The target was a bacterial TfoX N-terminal domain-containing protein.

Target sequence: MPNIEAVWARIQEHESEEFHQIRGKAFHYGMFGGSIALSTTNQQIAKSDFEKALERVPLRNTVPVQDLRGPSYIYAILMDKRIRQNDW

Starting minibinder sequence: NLITEKELEKQAKKLEKELKKMKDTSGVEEVFRNFFKENNISKEIFDLFMELQGPKIETVEDALEIAENDLFDHILEYQKKLQ

This is the structural model for those sequences.
């Protein structure tokens, strides 16, 4: 199980690429300080939120992370094969 | 009876249209409450939804994101659990 630093590096590597939320809506993100900024909303998601979510992978849907900011985006990113890389 | 994913999608589009017309977040909770009530989704599921999502609603855009993305998973999962 990779740590948050390794996972964050993967997230950085795929900046600006197309991702899809659980219901199919396309988005992309950019790195913004210690967070990501999203193409579809003014919300930002902190590295610390990804760290918390990483404790709960694999995610079956967004419910396990609905206590965090941007749960549908966290789900879409962490469960994407470019990010999870078979590690969860 | 339990709402189907297809029916929920249809009803959620109406909810999204209503939210898009709002100028601020006053009344957003009542819009969600009426949505749950009109679709026969229990008060217990609504109360949990507002406990989890309510604090995250600072703008109408936040409410739209929640309605579009997280509402489905919440209702579909908890209607099975909380029957």
């Amino acid at each position: 199980m990779p740590n948050i630093e390794a996972v964050w590096a993967r997230i950085q590597e795929h900046e600006s690429e197309e991702f899809h939320q659980i219901r199919g809506k396309a988005f992309h993100y950019g790195m913004f300080g210690g967070s990501i900024a999203l193409s579809t909303t003014n919300q930002q998601i902190a590295k610390s939120d990804f760290e918390k979510a990483l404790e709960r992978v694999p995610l079956r849907n967004t419910v396990p992370v609905q206590d965090l900011r941007g749960p549908s985006y966290i789900y879409a990113i962490l469960m994407d094969k470019r990010i999870r890389q078979n590690d969860w | 009876n339990l709402i189907t994913e297809k029916e929920l999608e249809k009803q959620a589009k109406k909810l999204e249209k209503e939210l898009k017309k709002m100028k601020d977040t006053s009344g957003v909770e009542e819009v969600f409450r009426n949505f749950f009530k009109e679709n026969n989704i229990s008060k217990e599921i609504f109360d949990l939804f507002m406990e989890l999502q309510g604090p995250k609603i600072e703008t109408v855009e936040d409410a739209l994101e929640i309605a579009e993305n997280d509402l489905f998973d919440h209702i579909l999962e908890y209607q099975k659990k909380l029957q």

All structures, and all verdicts on whether a change strengthened, weakened or preserved binding, were computed rather than measured.

The first round made the change F72->Y in the binder's fourth helix, where the phenylalanine lay against target R23. The variant ranked higher and became the parent, the design on which further changes were made. Tyrosine rested on the same arginine. Either ring can offer a flat face to an arginine side chain, and the contacts did not explain the advantage of the added hydroxyl.

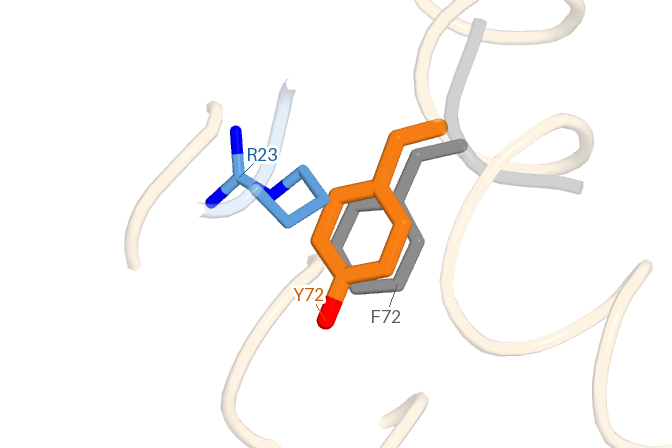
F72->Y beside target R23, with the old side chain in gray, the new one in orange and the target's residues in blue. Each close-up shows one of several predicted models, with close polar atoms joined by dashes; a bond that most other predictions lack is treated as absent in the text.

Round two, E65->D, shortened a fourth-helix glutamate that formed a salt bridge with target K25 and both touched and hydrogen-bonded to target Y73. The change was predicted to be neutral and was not kept. Aspartate preserved the Y73 contacts but lost the bridge, while binder N69 settled against target Q21. Either the bridge was worth little or the new contact made up for it.

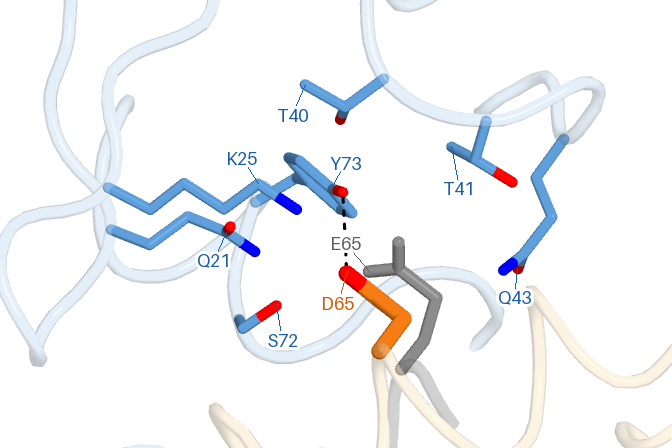
E65->D among target residues including Q21, K25 and Y73.

Round three combined E65->V/D70->E. Binder E65 engaged target K25 and Y73, while D70, further along the helix, touched target P71 and hydrogen-bonded through its backbone to target Q66. Predicted affinity fell, and the parent stayed. Valine kept only the packing on Y73. The longer E70 added hydrogen bonds to target T62, Q66 and S72, but binder Q53 lost its own bond to Q66. The new bonds apparently did not repay the losses, although neither change could be blamed alone.

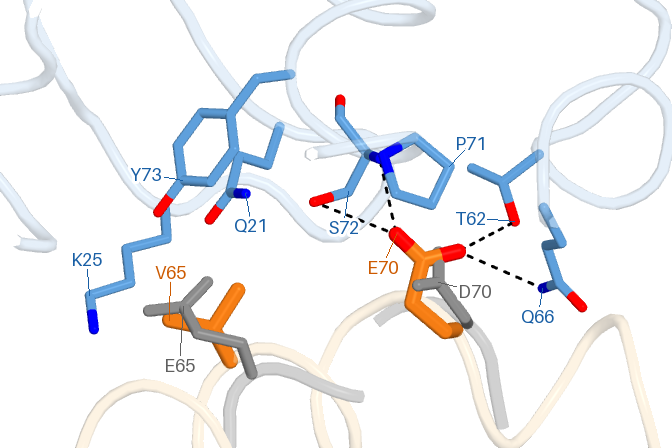
E65->V/D70->E with target K25, T62, Q66, P71, S72 and Y73.

In round four, E65->R/K81->L reversed the charge facing target K25 and Y73 and removed a fourth-helix lysine that sat near the like charge of target R60. The variant ranked far lower and was dropped. It could not be placed reliably on the target. Repulsion between the new arginine and K25 was a plausible cause, but the leucine's part was unknown.

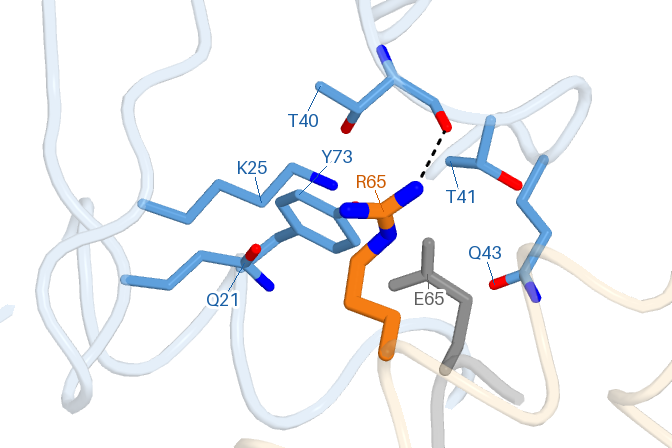
E65->R with nearby target residues, including K25, T41 and Y73.

Round five put two aromatic rings on the fourth helix with D73->F/H74->F. The aspartate had touched target N61 and hydrogen-bonded to target T62, whereas the histidine only grazed target V63 and Q66. The pair was predicted to be beneficial and was carried forward. F73 gave up the T62 bonds and lay against target I22, R23 and N61, while F74 remained at the margin. Binder L52 and D62 gained contacts with target Q66 and Q43, respectively, and binder D70, E77 and Y78 lost some of theirs. Burial of nonpolar surface may have helped, but the credit could not be divided between the rings.

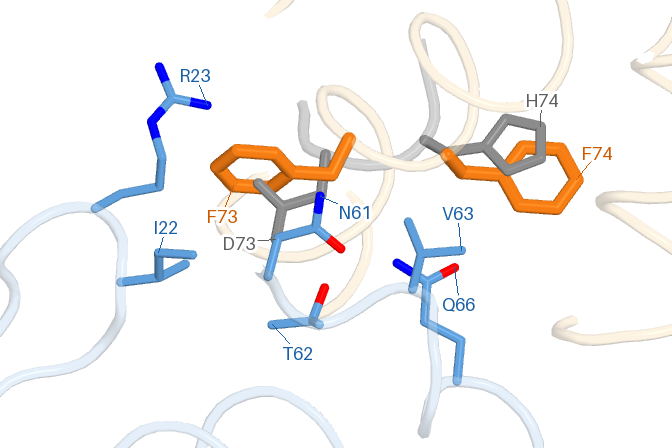
D73->F/H74->F with target I22, R23, N61, T62, V63 and Q66.

Round six, E77->S/Y78->S, trimmed the far end of that helix. E77 had paired with target R60 and leaned on target V63, which Y78 scarcely reached. The result was expected to be a weaker binder and was set aside. S77 still met V63 but had no charge to offer R60, S78 made no lasting contact, and the salt bridge from binder E9 to target R23 also disappeared. The lost charge pairs may have contributed to the decline.

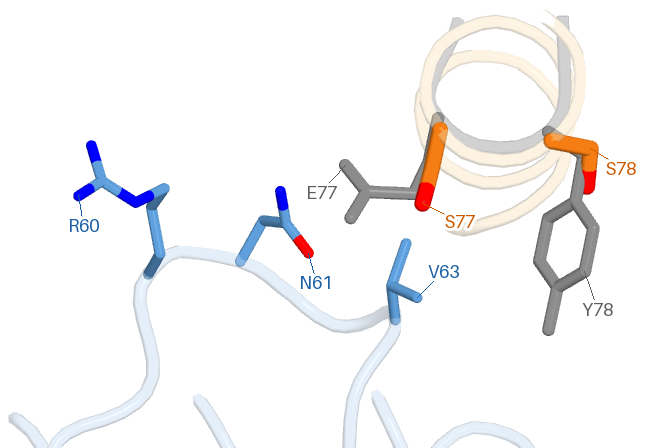
E77->S/Y78->S opposite target R60, N61 and V63.

The changes in round seven were E65->F/F74->S. In the parent, E65 touched and hydrogen-bonded to target Y73, and F74 brushed target V63 and Q66. Predicted affinity fell sharply, so neither change was kept. No dependable bound structure emerged. A bulky ring may have fitted poorly at the polar site of E65, or serine, a poor helix former, may have unsettled the binder.

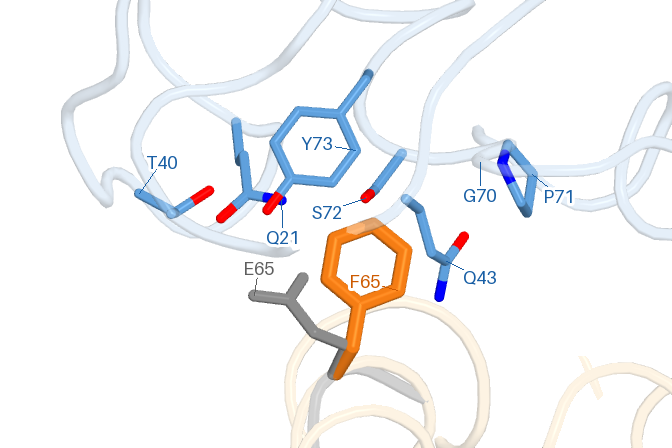
E65->F, superimposed on the parent's pose, near target Q21, Q43, S72 and Y73.

Round eight, D62->S/E65->R, replaced two fourth-helix acids that hydrogen-bonded to target Q43 and Y73, respectively. This combination was predicted to be very harmful, and the parent stood. The variant's position on the target was uncertain. Arginine at 65 had now fared badly with two different companions, which suggested, without isolating the effect, that positive charge was unwelcome near target K25.

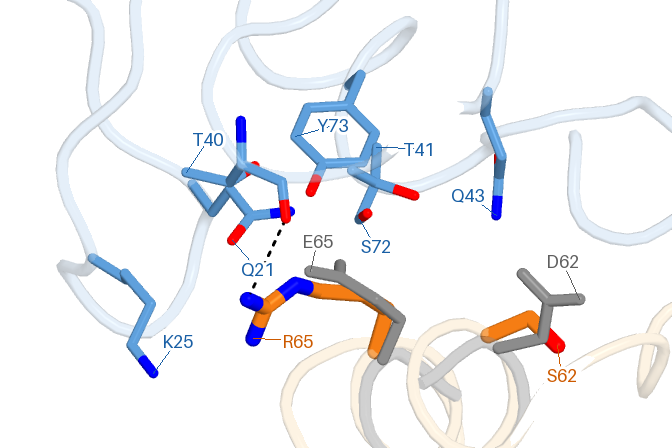
D62->S/E65->R with target residues including K25, Q43 and Y73.

In round nine, E9->R/F74->W altered a first-helix glutamate that bridged to target R23 and enlarged the ring lying just within reach of target V63 and Q66. The variant ranked far below the parent and was discarded. With no trustworthy model of the complex, the cause remained open. Arginine would be expected to repel R23, but tryptophan might also have been too large for its place.

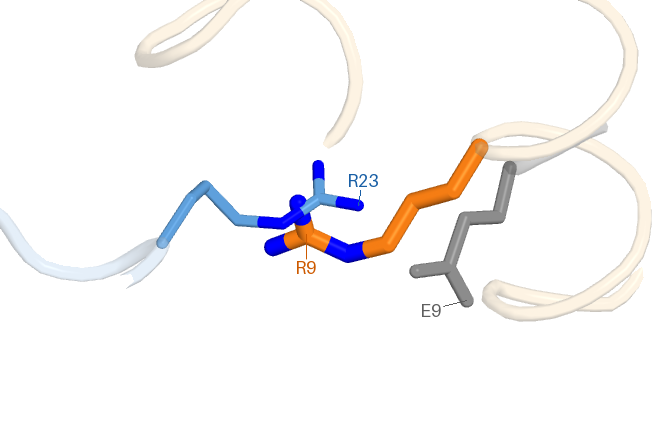
E9->R, superimposed on the parent's pose, beside target R23.

Round ten brought Q53->H/N69->Q. Q53, in the third helix, hydrogen-bonded to target Q66, and N69, in the fourth, rested on target Q21 and S72. Predicted affinity rose greatly, and the variant became the parent. Histidine kept the bond to Q66 and also packed against it. Glutamine, one methylene longer than asparagine, retained the old contacts and reached target R23, hydrogen-bonding to its backbone. Binder E58 also formed a salt bridge with target R69. Both new residues thus added to what their predecessors did, which probably explained their joint effect.

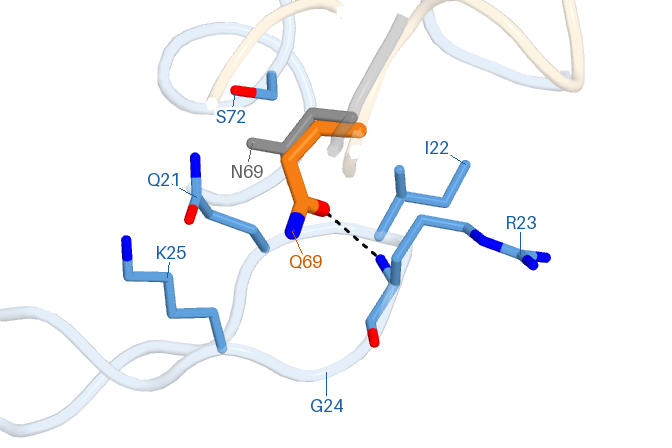
N69->Q alongside target Q21 through K25 and S72.

Round eleven tested H53->Y/F73->L, exchanging the histidine on target Q66 and the ring that covered target I22, R23 and N61. Together the changes were predicted to be strongly deleterious, and they were not adopted. No binding geometry could be assigned with confidence. Tyrosine may have been too long to reproduce the histidine's hydrogen bond, though a poor fit of the branched leucine could not be excluded.

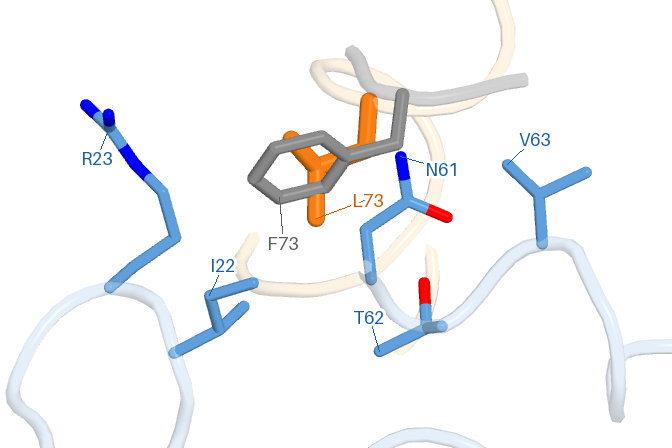
F73->L with target I22, R23, N61, T62 and V63.

In round twelve the changes were D70->E/Y72->I. Binder D70 by then hydrogen-bonded to target T62 and Q66 and touched target P71, while Y72 lay on target R23. The design ranked lower, leaving the parent in place. E70 again gained hydrogen bonds to target Q66 and S72, but isoleucine hardly reached R23. Loss of the ring against the arginine was a likely cost. Still, both variants carrying E70 had declined, so its extra bonds were no evidence of a better fit.

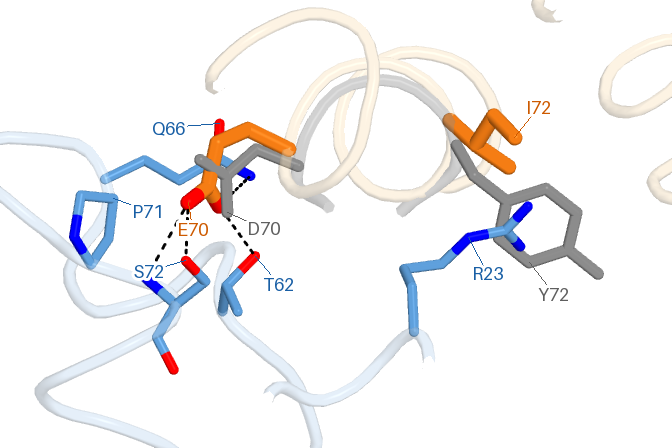
D70->E/Y72->I with target R23, T62, Q66, P71 and S72.

Round thirteen made the single change F73->D, restoring the original residue in place of the ring on target I22, R23 and N61. It was predicted to be harmless but no improvement, and the parent kept F73. Aspartate touched only N61, and binder E77 lost its salt bridge to target R60. Neither the ring nor that bridge therefore seemed essential in this background. The gain in round five may have owed something to F74, or later changes may have made F73 dispensable.

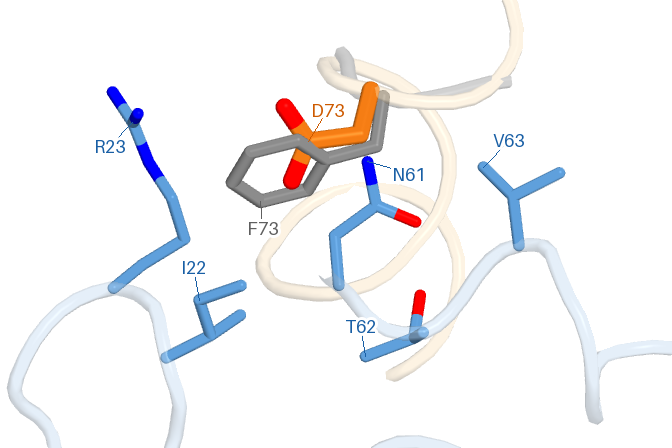
F73->D facing target I22, R23, N61, T62 and V63.

Round fourteen, D62->R/Q69->Y, replaced the aspartate bonded to target Q43 and the glutamine that spanned target Q21, R23 and S72. The variant was expected to be a much weaker binder and went no further. R62 touched Q43 without a hydrogen bond and came close to the positive charge of target R69. Binder Y69 kept Q21 and S72 but lost R23, as did binder Y72, and binder E65 shifted toward target T41. Repulsion and an oversized ring may together have disturbed the helix's seating.

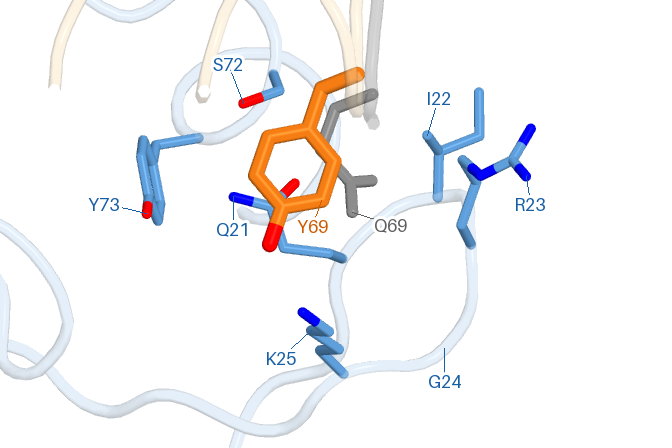
Q69->Y with target Q21 through K25, S72 and Y73.

Round fifteen paired E9->V/K56->E. E9 formed a salt bridge with target R23, and K56, in the third helix, hydrogen-bonded to the backbone of target Q66 and L68. A large fall in predicted affinity left the parent unchanged. Valine made only glancing contact with R23, and E56 traded the backbone bonds for a salt bridge to target R69. A carboxylate cannot donate hydrogen bonds to backbone carbonyls as lysine does, and the new bridge apparently could not offset the combined losses.

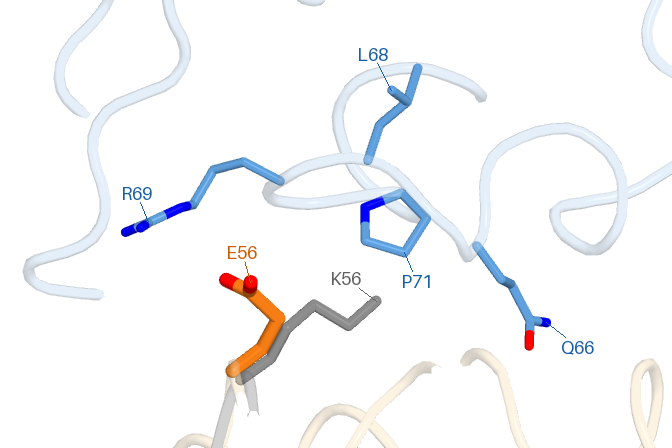
K56->E near target Q66, L68, R69 and P71.

Round sixteen, L52->A/F73->V, shrank a third-helix leucine that lay against target D67 and the ring on target I22, R23 and N61. The design ranked much lower and was rejected. Alanine merely skimmed target Q66, and valine met target N61 and V63. Since aspartate had been tolerated at 73, loss of the ring alone was an unlikely explanation. The missing leucine, or the poor helix propensity of beta-branched valine, may have mattered more.

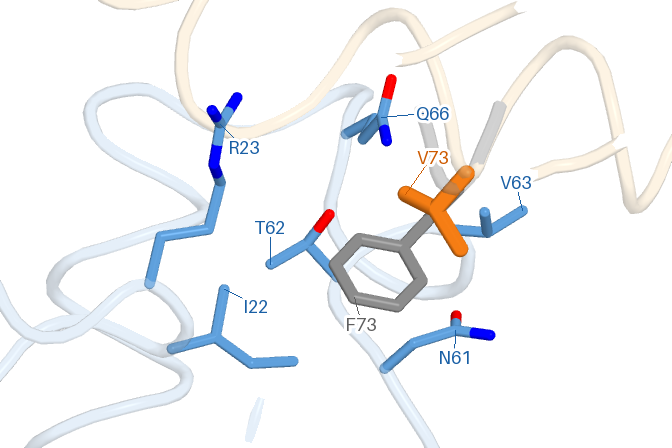
F73->V among target I22, R23, N61, T62, V63 and Q66.

The best design overall was the parent established in round ten. It carried Q53->H/N69->Q/F72->Y/D73->F/H74->F, ranked far higher than the starting design, and had a confidently predicted interface.

Final sequence: NLITEKELEKQAKKLEKELKKMKDTSGVEEVFRNFFKENNISKEIFDLFMELHGPKIETVEDALEIAEQDLYFFILEYQKKLQ

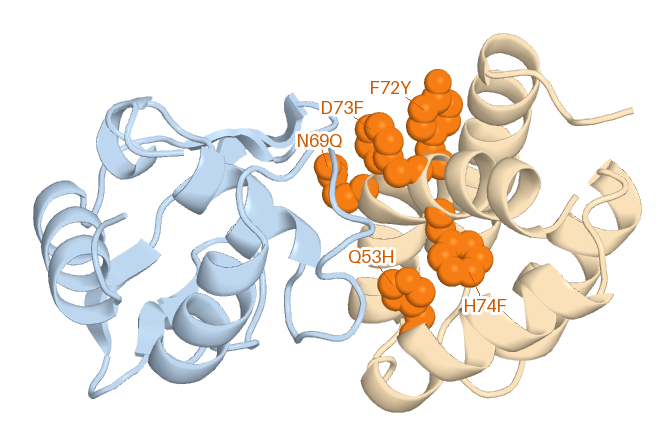
The final complex, with the target in pale blue, the binder in pale orange and the side chains that differ from the start as orange spheres.

The predictions favored a binder whose fourth helix carried most of the interface. At its center were a glutamine at 69, long enough to reach the backbone of target R23, and an aromatic ring at 72 against that arginine, where tyrosine was the only improvement isolated by a single change. Phenylalanines at 73 and 74 were favored as a pair, although aspartate later served about as well at 73. From the third helix, L52, H53 and K56 supplied packing and hydrogen bonds to the target loop from Q66 to L68.

Around this center, the favored designs met the target's basic residues with acids: binder E9 with target R23, E58 with R69, E68 with K25 and E77 with R60. They also kept hydrogen-bonding acids at binder positions 62, 65 and 70, with either glutamate or aspartate acceptable at 65. The predictions argued against arginine at 9, 62 or 65, nonpolar residues at 9 or 65, an acid at 56, tyrosine at 53 or 69, and smaller side chains at 52, 72, 77 and 78, though each of these warnings rested on changes made in pairs.